# Charge and packing at a nanobody interface with holo-[acyl-carrier-protein] synthase

A site that mixes hydrophobic and charged side chains poses a double problem: a binder must cover the nonpolar surface while compensating the polar groups it strips of water. Holo-[acyl-carrier-protein] synthase from Eubacteriales presents such a site, built mainly from helices and loops. All structures and binding outcomes described here come from computation, and none has been measured.

Target sequence: MYPGVDVIEIERVEQAFKRQPKLVERLFTERECKALKGKAVQSYAARFAGKEAILKTLGSELPGLSWHDIEILTNPSGEPIVYLSSRAMAKVSVRGGSQVRVSLSHNRTQAMAFAILT

Starting nanobody: EVQLVESGGGVVQPGGSLRLSCAASGFSVRDNDMYWYRQAAGIERELIASILWLRKTKYVDSVKGRFTISRDNSENTMYLQMNSLRAEDTGLYYCAKLKKPTTILWVDASEIDYWGQGTLVTVSS

Numbering runs sequentially along each chain and follows no antibody scheme. Each candidate carries one binder mutation and is compared with the reference, the best design up to that point.

## CDR2 and its border with CDR1

With W53Y applied, binding is predicted to hold about level. Binder Trp53, in CDR2, lies against target Ala16, Phe17, Leu23 and Leu27. Tyrosine keeps both leucines, exchanges the others for Arg26, Phe48 and Trp67, and hydrogen-bonds to Trp67. The gains and losses appear to balance, and the starting design remains the reference.

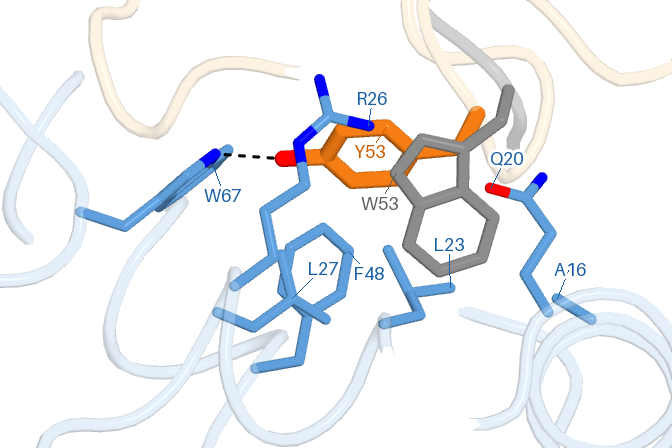
W53Y, with the old side chain in gray, the new one in orange, and target residues including Leu23, Leu27, Phe48 and Trp67 in blue. The close-ups each come from a single predicted structure, whose polar contacts are dashed; the text counts only contacts that most of the models share.

In the model, Y59L leaves the binder about as sticky as before. Tyr59 of CDR2 only grazes target Ser60, and leucine finds no lasting partner, so there is probably little to lose. The mutation is not kept.

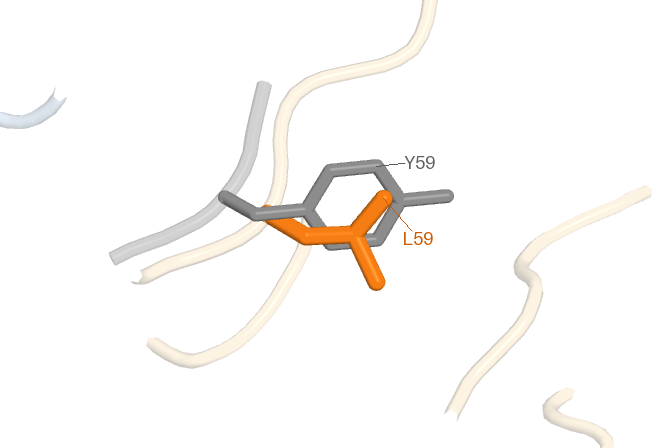
Y59L, with no target residue near enough to be drawn.

Following D33N, the nanobody is expected to bind more weakly. Asp33 of CDR1 forms a salt bridge with target Arg26. Asparagine has nearly the same shape but no charge, which suggests that the charge matters. The candidate cannot be placed reliably on the target, however, so its contacts are unknown. Asp33 stays.

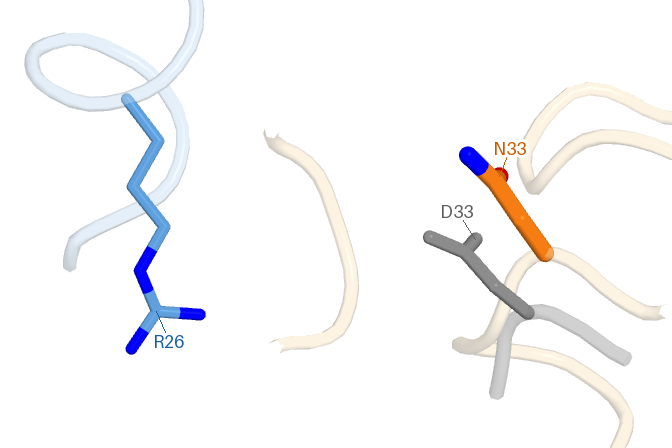
D33N beside target Arg26.

For Y59F, the computed verdict is inconsequential. Without its hydroxyl, the ring still brushes target Ser60, while binder Trp53 picks up target Phe48. Taken with the leucine result, this implies that position 59 needs neither hydroxyl nor ring. The reference is unchanged.

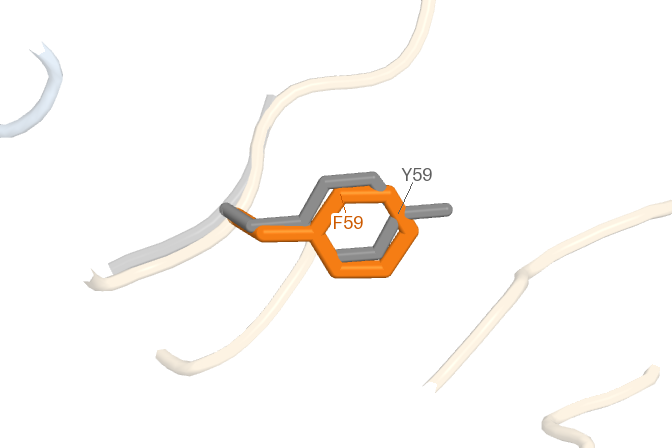
Y59F, with no target residue within drawing distance.

## CDR3 and the nonpolar surface

With L105K, predicted binding goes down. Leu105 of CDR3 nestles among target Leu55, Leu65, Ser66 and Trp67, with a hydrogen bond between its backbone and that of Leu65. The lysine candidate yields no dependable complex and is set aside. A likely cause is the cost of burying a charge in largely hydrophobic surroundings.

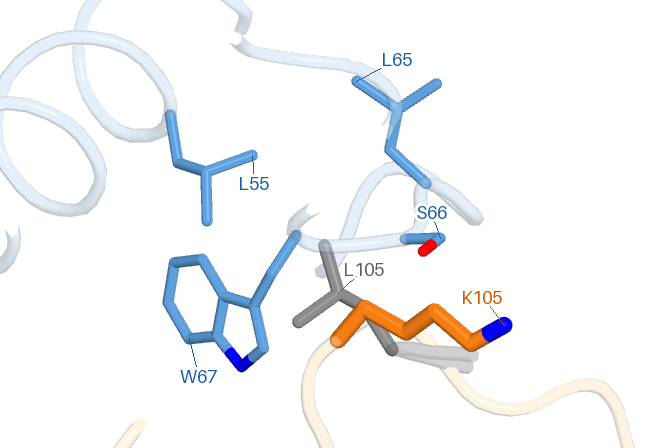
L105K with target Leu55, Leu65, Ser66 and Trp67.

The T103M candidate underperforms the reference in modelled binding. Thr103 of CDR3 touches target Arg26 and His68, hydrogen-bonds to Ser66, and pairs backbone to backbone with Trp67. Methionine is longer and lacks both the hydroxyl and the branch near the backbone, so it may disturb this network, although its bound arrangement is uncertain. Threonine is retained.

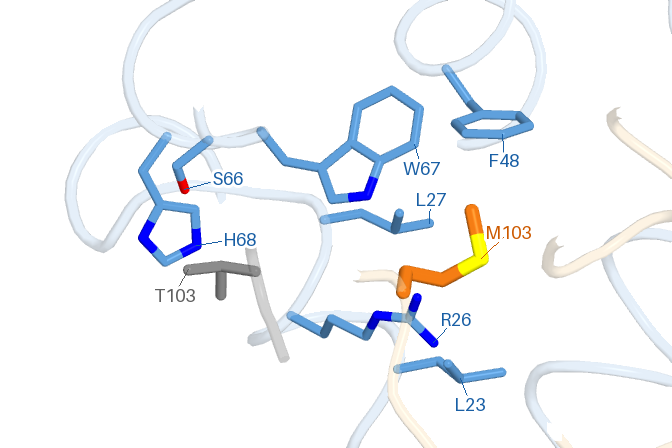
T103M laid onto the earlier design's pose, with target residues including Arg26, Ser66, Trp67 and His68.

With L54M in place, predicted affinity is essentially maintained. Leu54 of CDR2 meets target Arg12, Val13 and Phe48. Methionine keeps the latter two and reaches Ile8 and Ala16 instead of Arg12. This patch seems to accept either nonpolar shape, and the reference keeps leucine.

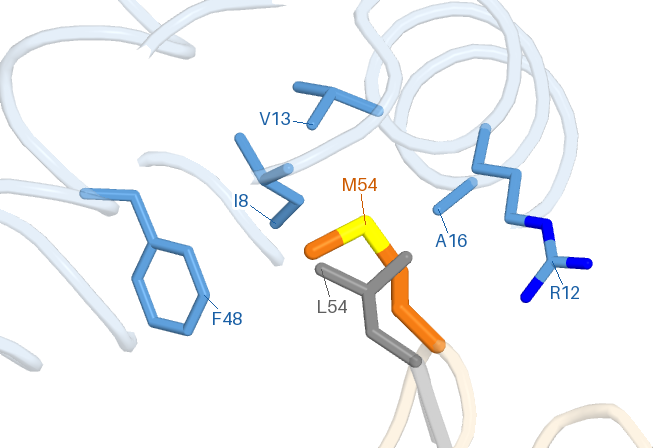
L54M among target Ile8, Arg12, Val13, Ala16 and Phe48.

I104T renders the modelled binder neither appreciably more nor less sticky. At this CDR3 position, isoleucine and threonine both rest against target Gly64. Both branch near the backbone, and the extra hydrophobic bulk of isoleucine apparently adds little. The mutation is not carried forward.

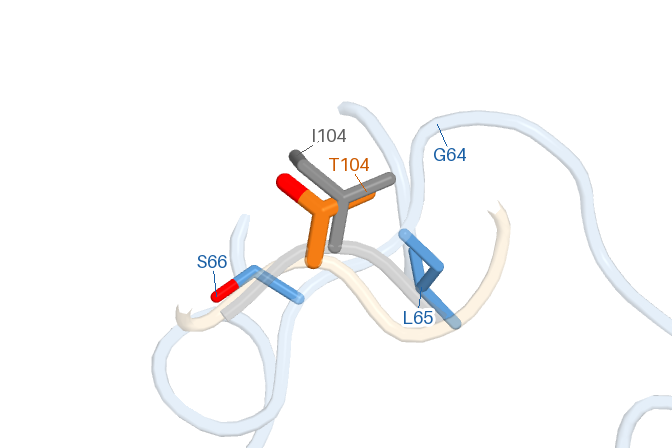
I104T alongside target Gly64, Leu65 and Ser66.

Following W106I, the nanobody is predicted to bind about as strongly as before. Trp106 of CDR3 covers target Glu61, Leu62 and Pro63, whereas isoleucine contacts Gly64, and binder Leu47 and Lys58 take up contact with Leu62. Among other shifts, target Arg26 loses its salt bridge with binder Asp33 and its hydrogen bond with binder Thr102. New packing may offset these losses, so the Asp33 bridge need not be essential in every setting. The reference stands.

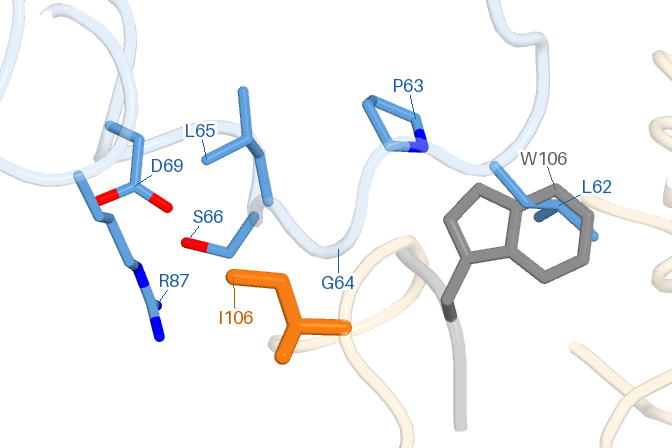
W106I with target residues including Leu62, Pro63, Gly64 and Leu65.

## CDR1 and CDR2 along the target helices

For D31S, the predicted effect is detrimental. Asp31 of CDR1 forms a salt bridge with target Arg19 and meets Gln20 through packing and a backbone hydrogen bond. Serine is shorter and neutral, and the candidate has no well-defined binding mode. Loss of the ion pair is a plausible cause, especially as binder Arg30 holds a like charge near Arg19. Aspartate is kept.

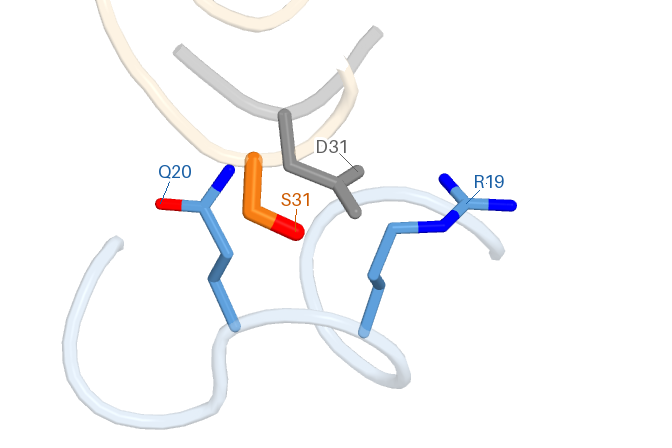
D31S facing target Arg19 and Gln20.

With R55D, computed binding goes up by a large margin. Arg55 of CDR2 places a positive charge close to target Arg12, whereas aspartate forms a salt bridge with it. Binder Trp53 also gains target Phe48, but that contact appears in neutral candidates too, so the benefit most likely comes from turning repulsion into attraction. This candidate becomes the reference.

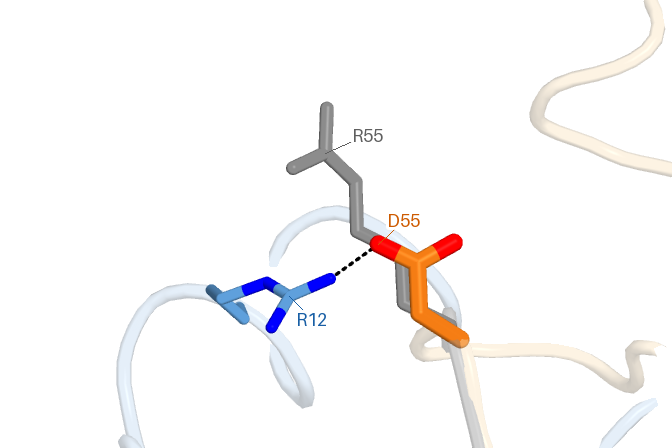
R55D opposite target Arg12.

The W53P candidate outperforms this new reference in predicted binding. Tryptophan here contacts target Ala16, Phe17, Leu23, Leu27 and Phe48, while proline keeps just the leucines and adds Arg26. The contacts alone do not explain the gain. Proline may restrain CDR2 in a suitable shape, and, like tyrosine earlier, it preserves packing against the two leucines. W53P is carried forward with R55D.

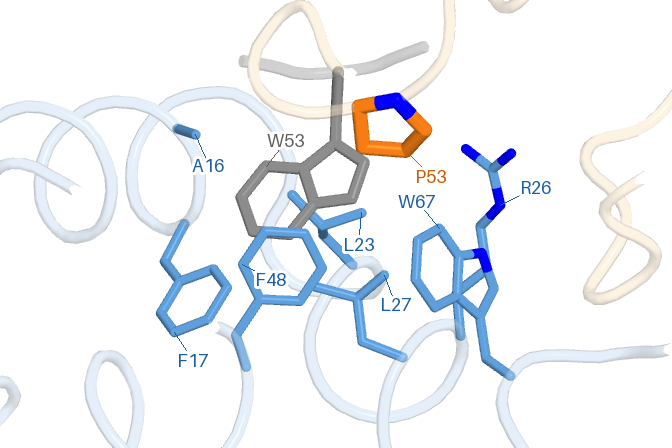
W53P with target residues including Phe17, Leu23, Arg26 and Leu27.

With K56A applied, binding is predicted to be enhanced. Lys56 of CDR2 forms a salt bridge with target Asp6 and leans on Phe48 and Glu52. Alanine only skims Phe48, Glu52 and Trp67, while binder Leu52 now meets target Trp67 and binder Asp61 settles against target Ser60. Perhaps confining and desolvating the lysine costs more than its ion pair returns. K56A joins the reference.

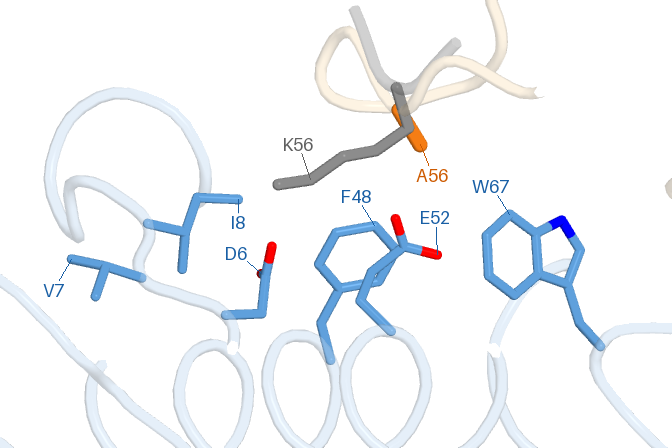
K56A with target residues including Asp6, Phe48, Glu52 and Trp67.

## The CDR3 and CDR1 contacts

P101W makes the binder less sticky in the model. Pro101 of CDR3 lies against target Arg26, as does tryptophan. At target Ser60, a hydrogen bond from binder Lys64 appears and packing from binder Asp61 is lost. These small changes leave the decline unexplained, though proline may help to shape the loop. The mutation is dropped.

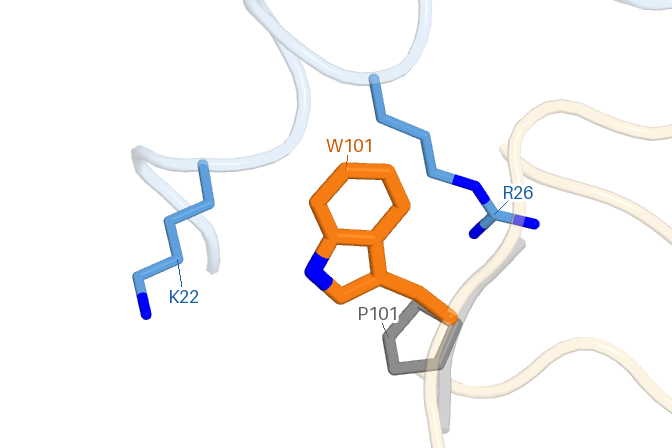
P101W near target Lys22 and Arg26.

Following D31L, the nanobody is expected to bind far more weakly. Leucine's side chain can supply neither the salt bridge to target Arg19 nor a hydrogen bond to Gln20, and no trustworthy complex emerges. Since a small polar residue and a hydrophobic one both fall short here, the carboxylate is probably what counts. Asp31 remains.

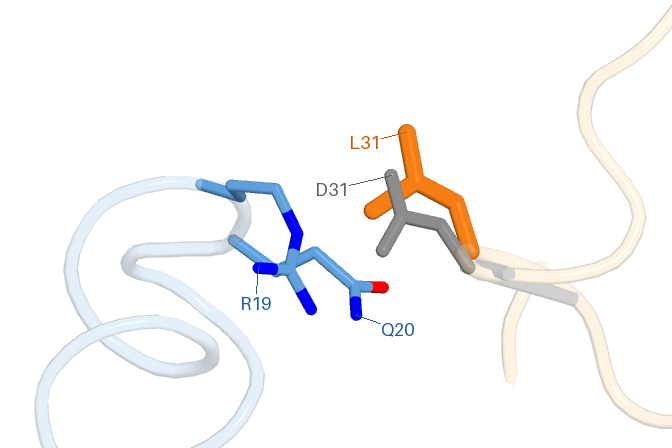
D31L laid onto the earlier design's pose, beside target Arg19 and Gln20.

For L105I, the modelled verdict is neutral. Isoleucine reproduces leucine's contacts with target Leu55, Leu65, Ser66 and Trp67, including the backbone hydrogen bond. Set against the lysine result, this suggests that hydrophobic character matters more than exact branching. The reference keeps Leu105.

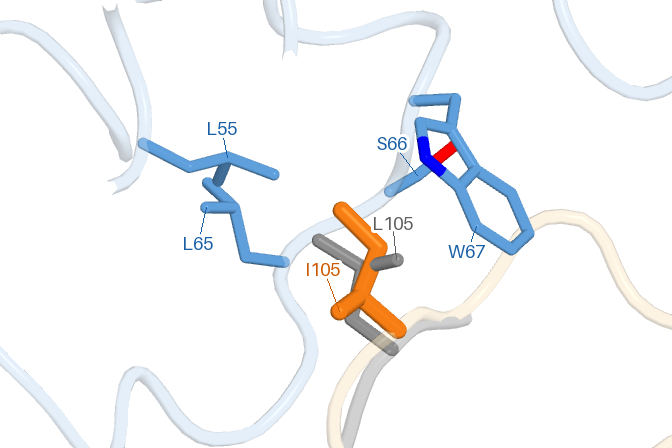
L105I among target Leu55, Leu65, Ser66 and Trp67.

## The interface as a whole

The best design of the series combines W53P, R55D and K56A. It is predicted to bind far better than the starting nanobody, and its interface is modelled with confidence.

Its sequence: EVQLVESGGGVVQPGGSLRLSCAASGFSVRDNDMYWYRQAAGIERELIASILPLDATKYVDSVKGRFTISRDNSENTMYLQMNSLRAEDTGLYYCAKLKKPTTILWVDASEIDYWGQGTLVTVSS

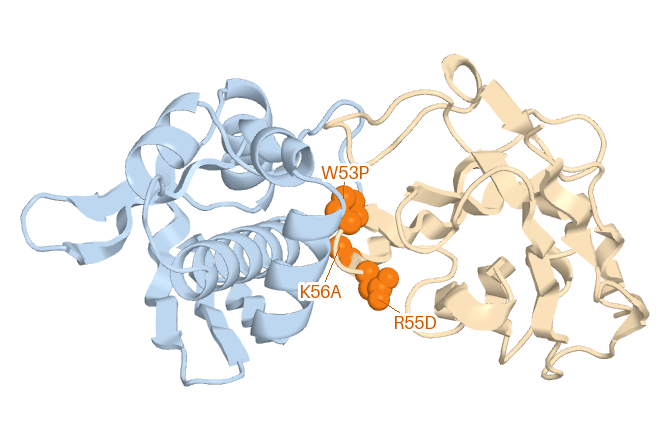
The whole final complex, with the target in pale blue, the binder in pale orange, and the side chains that differ from the start as orange spheres.

The predictions favor a binder that answers the target's arginines with carboxylates: Asp55 for Arg12, Asp31 for Arg19 and, with less certainty about the bridge itself, Asp33 for Arg26. They also favor moderately sized nonpolar side chains on the hydrophobic surface: proline at 53 against target Leu23 and Leu27, leucine or methionine at 54 against Val13 and Phe48, and leucine or isoleucine at 105 against Leu55, Leu65 and Trp67. Binder Thr103 supplies hydrogen bonds to target Ser66 and Trp67, and alanine is preferred to lysine at 56. Binder positions 59, 104 and 106 tolerate the substitutions tried.

On the same computed evidence, a binder should avoid positive charge at 55 or 105, loss of the acid at 31 or 33, and bulky replacements for Pro101 or Thr103.